# Reading a nanobody interface against a DUF5655 protein

The starting design is a nanobody (VHH) that lies against a DUF5655 domain-containing protein from Spirochaetia, touching it with both its framework and its CDR3 loop. Every statement about binding comes from a computed assessment of a predicted structure, and nothing here is measured.

Target sequence: MDIQTFFASFPESYKIYLVVNEVIDALGPSVVQITTSQIRYTASHHFAYLWIPGRYQKGRVAPLVLSIPLPYVDATVEWKEVVEVSPKVFMHHKELWTSSDLDHRLVHILRSSYAQ

Starting nanobody: QVQLQESGGGLVEAGGSLRLSCLGSGLIFSSYTMGWFRQAPGKEREFVASIDSSGSSTNYADSVKGRFTISRDNAKNTVYLQMSSLKPEDTAVYYCAGYEWPIPLVWGQGTQVTVSS

Numbering runs sequentially along each chain, without an antibody scheme. Mutations are always in the binder.

In the framework, binder R45 and F47 form backbone hydrogen bonds with target E84, and R45 also makes a salt bridge to target E81. In CDR3, E100 hydrogen-bonds to the target loop carrying T35, S37 and Q38. Binder W101, P102 and I103 cover a largely hydrophobic patch of target strands (Y49, W51, V85 and M91), while L105 rests against target S37, W51 and Y56. This design is the current lead until a variant beats it.

## Trial 1

Q: How does W101→F/P102→M/L105→V look for predicted binding?

A: Very poor; the model cannot place the variant reliably. In the current lead, W101 and P102 share target V85, and L105 touches target W51 and Y56. Shrinking two side chains while removing a rigid proline may unsettle CDR3, but no one mutation can be blamed.

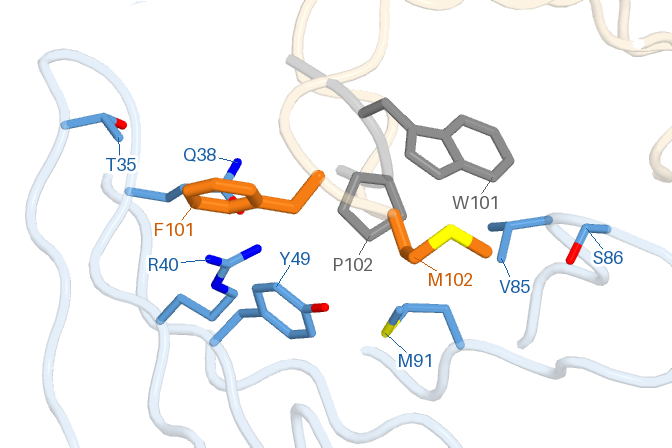
W101→F and P102→M near target Y49, V85 and M91, with old side chains gray, new ones orange and target residues blue. The close-ups each come from a single predicted structure, whose polar contacts are dashed; the text counts only contacts that most of the models share.

## Trial 2

Q: True or false: E100→Q/P104→A/L105→G would boost predicted affinity.

A: False; it falls sharply, and no dependable pose emerges. Glutamine removes the charge facing target T35 and S37, and glycine deletes the side chain against target W51 and Y56. P104 only grazes the target, but its ring may help shape the loop.

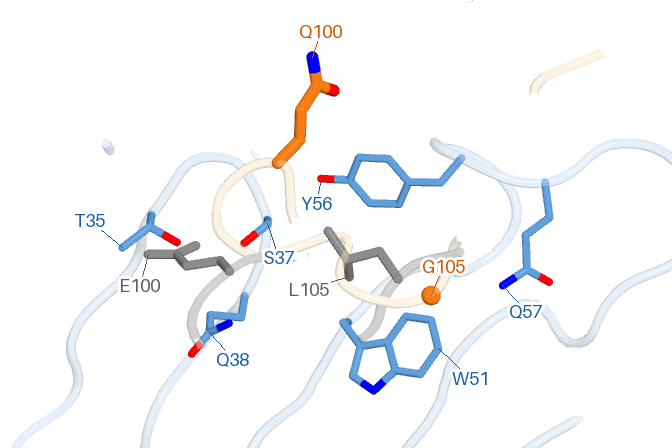
E100→Q and L105→G, overlaid on the earlier pose, near target T35, S37, W51 and Y56.

## Trial 3

Q: What is the modelled effect of Y32→G/I103→G/L105→N on binding?

A: Negative, and strongly so, with the binder's placement uncertain. Y32 in CDR1 merely brushes target Y56, but I103 and L105 both lean on target W51. Glycine and polar asparagine probably offer that aromatic surface too little to grip.

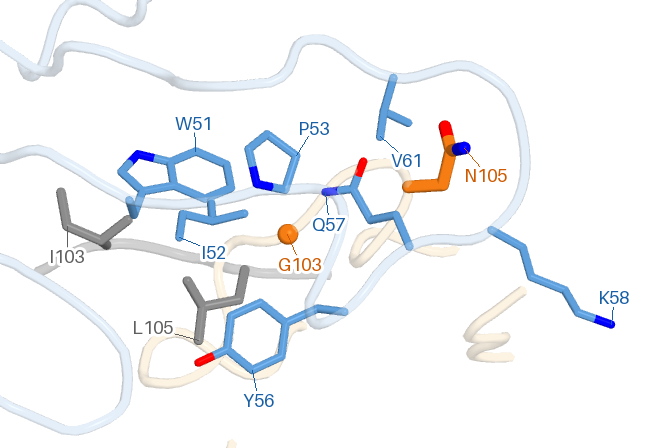
I103→G and L105→N, overlaid on the earlier pose, near target W51, Y56 and Q57.

## Trial 4

Q: Does P102→F/I103→L/L105→F gain or lose predicted affinity compared with the current lead?

A: It loses a great deal, and its pose is unreliable. The original residues cover target Y49, W51, Y56 and M91. All the replacements are hydrophobic too, which suggests that shape matters here as well as chemistry.

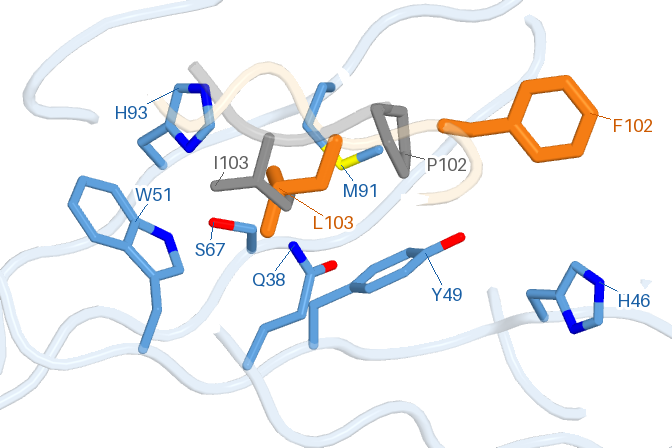
P102→F and I103→L near target Y49, W51 and M91.

## Trial 5

Q: Should Y99→R be considered a gain-of-binding variant in the model?

A: No, predicted binding drops steeply and no trustworthy pose remains. Y99 has no lasting contact with the target, so lost contacts at this position cannot explain it. A long, charged side chain may disturb the base of CDR3.

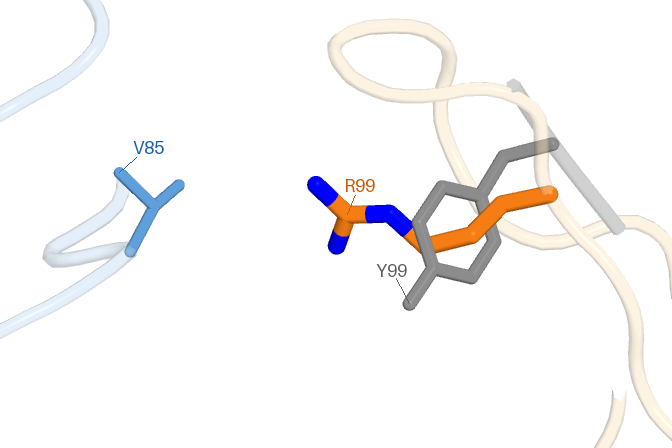
Y99→R, shown with target V85.

## Trial 6

Q: How is L105→W expected to change affinity?

A: It probably raises it greatly, and this variant becomes the current lead. Like leucine, tryptophan touches target W51 and Y56 and keeps the backbone hydrogen bond to target Q57. Its broad ring may suit those aromatic neighbors, though the contacts alone do not explain the gain: position 105 leaves target S37, binder I103 leaves target M91, and binder R45 loses its salt bridge.

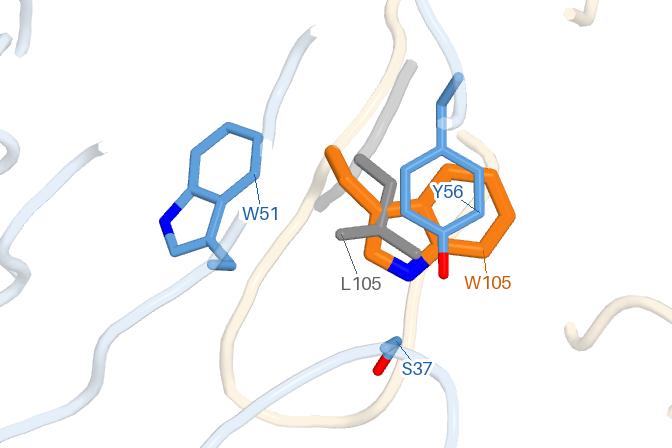
L105→W near target S37, W51 and Y56.

## Trial 7

Q: How does Y32→G/P102→D/V106→P look for modelled binding?

A: Very poor; it deteriorates markedly. D102 hydrogen-bonds to target Y49 but gives up proline's contacts with target V85 and M91, plausibly a bad trade on a hydrophobic patch. Positions 32 and 106 lose their faint touch on target Y56, and binder V2 loses its backbone bond to that residue. The R45 salt bridge returns without rescuing the variant.

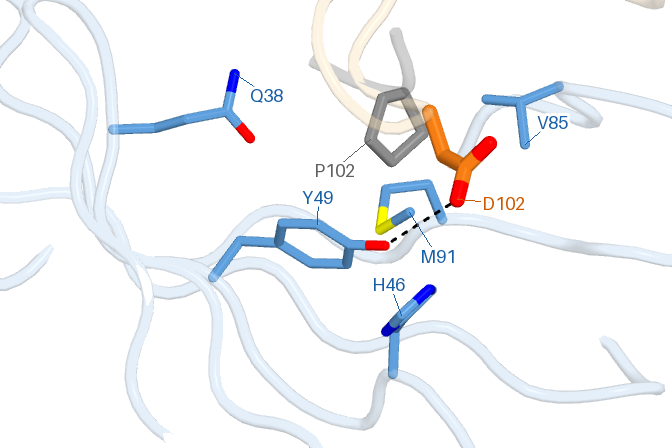
P102→D near target Y49, V85 and M91.

## Trial 8

Q: True or false: Y32→L/E100→D/W105→L would raise computed affinity.

A: True, it goes up, and all three mutations carry into the current lead. The shorter D100 hydrogen-bonds to target S37 and Q38, where glutamate's side chain bonded to T35 and S37. The restored L105 regains target S37, and L32 makes no steady contact. Binder I28 also meets target Y56, and P104 settles against target H93. Aspartate may fit the polar loop better, but the gain belongs to the whole set.

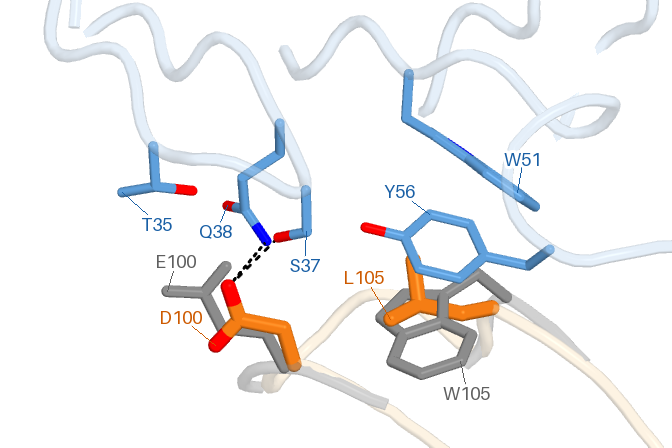
E100→D and W105→L near target S37, Q38, W51 and Y56.

## Trial 9

Q: What does P102→D/I103→M/L105→D do to predicted binding?

A: Negative, by a wide margin. The pose shifts, with D102 forming a salt bridge to target R40 and D105 hydrogen-bonding to target S37. In exchange, position 102 leaves target V85 and M91, M103 swaps target W51 for M91, and position 105 leaves target W51, Y56 and Q57. The new polar bonds apparently cannot replace that packing.

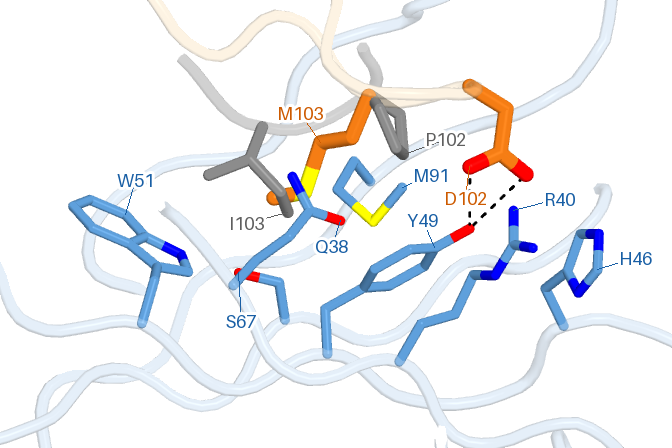
P102→D and I103→M near target R40, Y49, W51 and M91.

## Trial 10

Q: Compared with the current lead, is I28→Y/S31→D/Y99→L predicted to gain or lose affinity?

A: It gains, and becomes the current lead with all three mutations. None of the new residues touches the target steadily, and position 28 even loses target Y56. Binder D100 now nestles against target Q38, so an indirect effect on the loops is possible, but the contacts leave the gain largely unexplained.

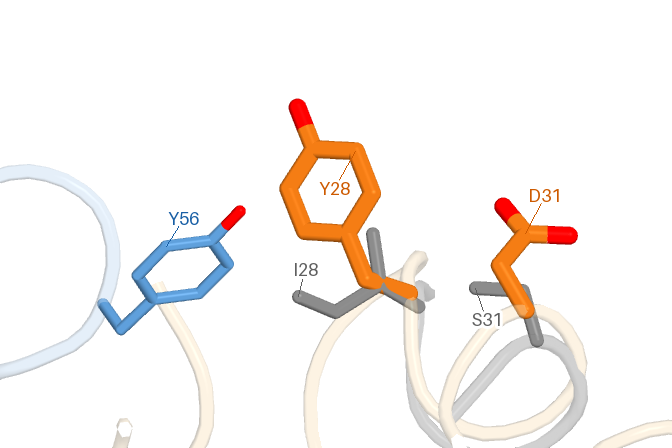
I28→Y and S31→D, shown with target Y56.

## Trial 11

Q: Does L105→V count as a predicted gain-of-binding variant?

A: No, it loses binding. Valine keeps target Y56 and the backbone bond to target Q57, and trades target S37 for W51. Binder P102 also slips off target V85, and P104 off target H93. The shorter, branched side chain may seat the whole loop less well.

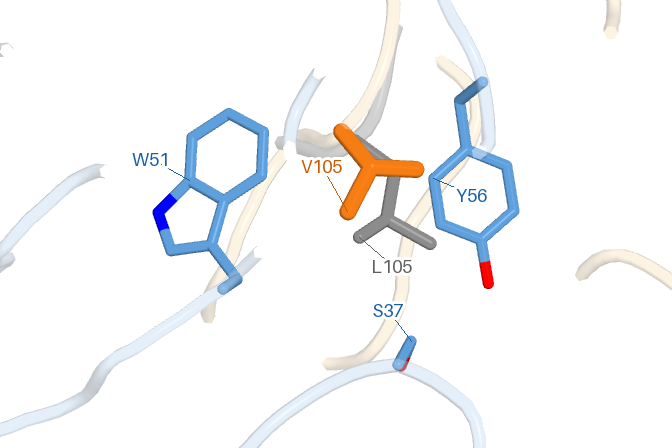
L105→V near target S37, W51 and Y56.

## Trial 12

Q: How does D100→Y change computed affinity?

A: It probably lowers it substantially. Tyrosine still touches target S37 and keeps the backbone bond to target Q38, but aspartate's side-chain hydrogen bonds to T35, S37 and Q38 vanish. Binder P102, L105 and V106 lose contacts too. This polar target loop seems to suit a compact hydrogen-bond acceptor better than a bulky ring.

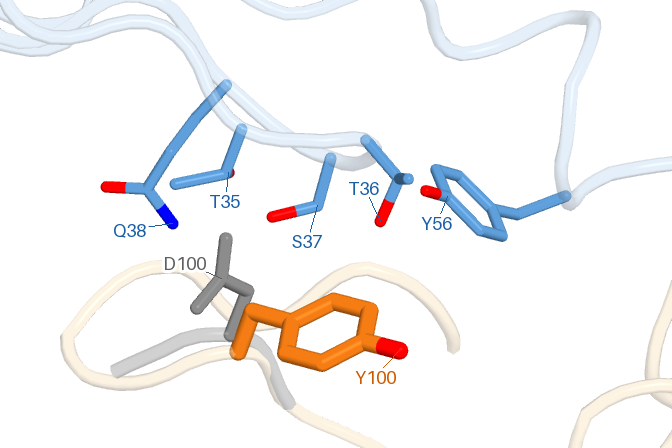
D100→Y near target T35, S37 and Q38.

## Trial 13

Q: What is the predicted outlook for binding with P104→Y?

A: Poor; it deteriorates severely. Proline rests against target H93, whereas tyrosine reaches target V83, which binder F37 no longer touches. Contacts at the binder's N-terminus also rearrange. The larger ring may crowd the framework, and losing proline may loosen CDR3.

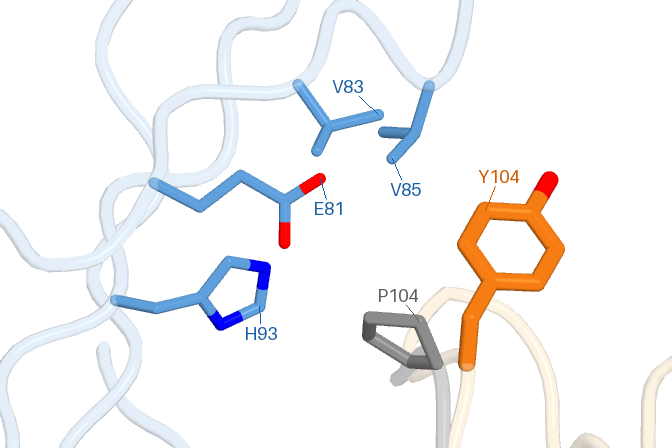
P104→Y near target V83 and H93.

## Trial 14

Q: True or false: L99→Y/D100→E/L105→H would boost modelled affinity.

A: False; it goes down. Position 99 stays clear of the target, and E100 bonds to target T35 and S37 but no longer to Q38. H105 adds hydrogen bonds to target Q38 and the S37 backbone, while binder W101 leaves target V85 and P104 leaves target H93. Those losses may outweigh the new bonds, though the mutations cannot be separated.

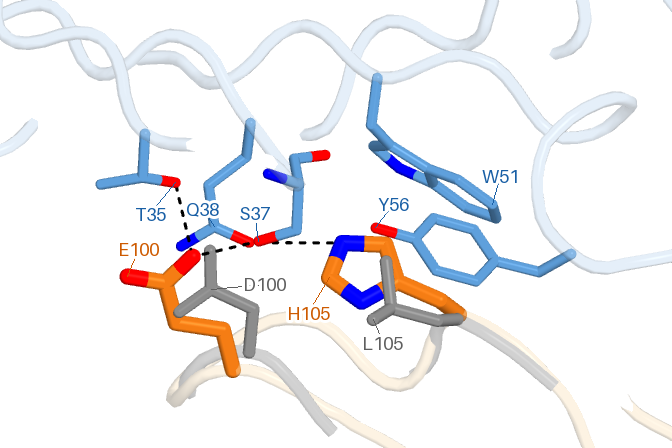
D100→E and L105→H near target T35, S37, Q38 and Y56.

## Trial 15

Q: What effect is P102→E/P104→L/L105→F expected to have on binding?

A: Negative, heavily so, with no credible pose. Both prolines disappear, a charge replaces the residue facing target Y49, V85 and M91, and a ring replaces the leucine beside target Y56. The loop may lose both its shape and its hydrophobic fit.

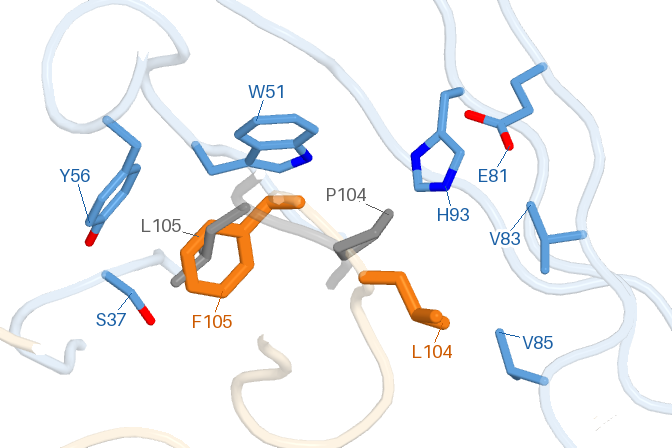
P104→L and L105→F near target W51, Y56 and H93.

## Trial 16

Q: Does the model have D31→N/W101→F/L105→H gaining or losing affinity against the current lead?

A: It loses predicted affinity. N31 stays off the target, F101 keeps target V85, and H105 keeps leucine's partners while adding target W51 and a hydrogen bond to Q38. Binder I103 gains neighbors, but P104 leaves target H93 and E44 leaves target V82. The contacts give no clear cause.

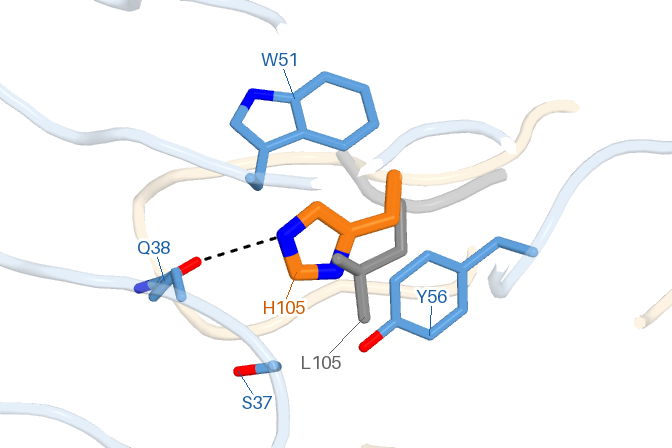
L105→H near target S37, Q38, W51 and Y56.

## Trial 17

Q: Should W101→F/P102→E/I103→E be expected to gain binding?

A: No, predicted binding falls drastically and the pose is in doubt. These positions normally cover target V85, M91, Y49 and W51. Burying adjacent glutamates there would mean stripping water from their charges, a likely contributor to the loss.

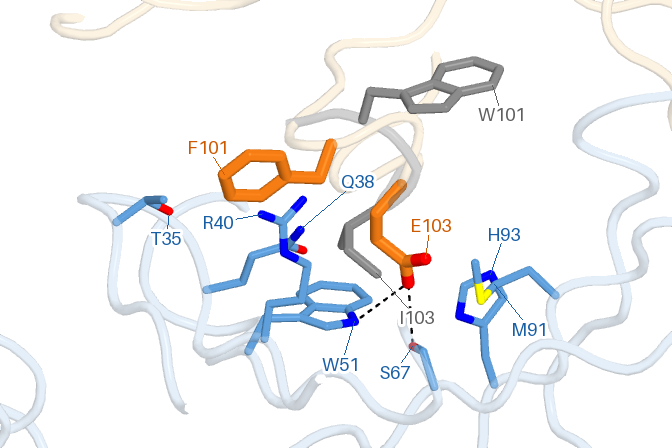
W101→F and I103→E near target R40, W51 and M91.

## Trial 18

Q: How does D100→R/P102→W/V106→Q alter predicted affinity?

A: It probably lowers it steeply, and the model finds no convincing placement. Arginine reverses the charge facing target T35, S37 and Q38, tryptophan adds bulk beside target Y49, and glutamine replaces the valine against target Q57. Any of these could disrupt the fit.

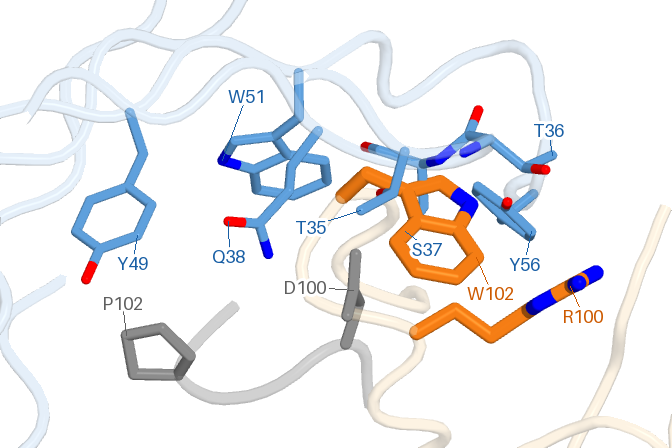
D100→R and P102→W, overlaid on the earlier pose, near target S37, Q38 and Y49.

## What this target wants

The best design comes from trial 10 and differs from the start by I28→Y/S31→D/Y32→L/Y99→L/E100→D. It has a confidently modelled interface and far better predicted binding than the start.

Final nanobody: QVQLQESGGGLVEAGGSLRLSCLGSGLYFSDLTMGWFRQAPGKEREFVASIDSSGSSTNYADSVKGRFTISRDNAKNTVYLQMSSLKPEDTAVYYCAGLDWPIPLVWGQGTQVTVSS

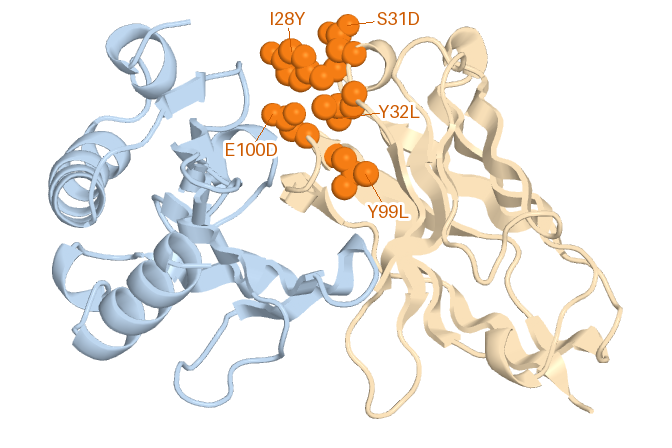
The final complex, with the target pale blue, the binder pale orange and side chains that differ from the start as orange spheres.

The predictions favor a CDR3 that pairs a polar anchor with a well-shaped hydrophobic stretch. At binder position 100 they prefer an acidic residue, aspartate in the best design, bonding to target T35, S37 and Q38. They favor keeping W101, P102, I103 and P104 over target V85, M91, Y49, W51 and H93, although only P104 is tested alone. Position 105 does best with a sizeable hydrophobic side chain against target Y56: tryptophan beats leucine in the starting design, while leucine serves in the final one and beats valine there.

The framework supports this fit, with binder R45 and F47 bonded to the backbone of target E84, the N-terminus beside target Y56 to K58, and W107 against target E81.

The predictions argue against arginine at 99, tyrosine at 100 or 104, and combinations that put charges at 102, 103 or 105. An extra hydrogen bond or salt bridge is not enough reason to give up hydrophobic packing on this target.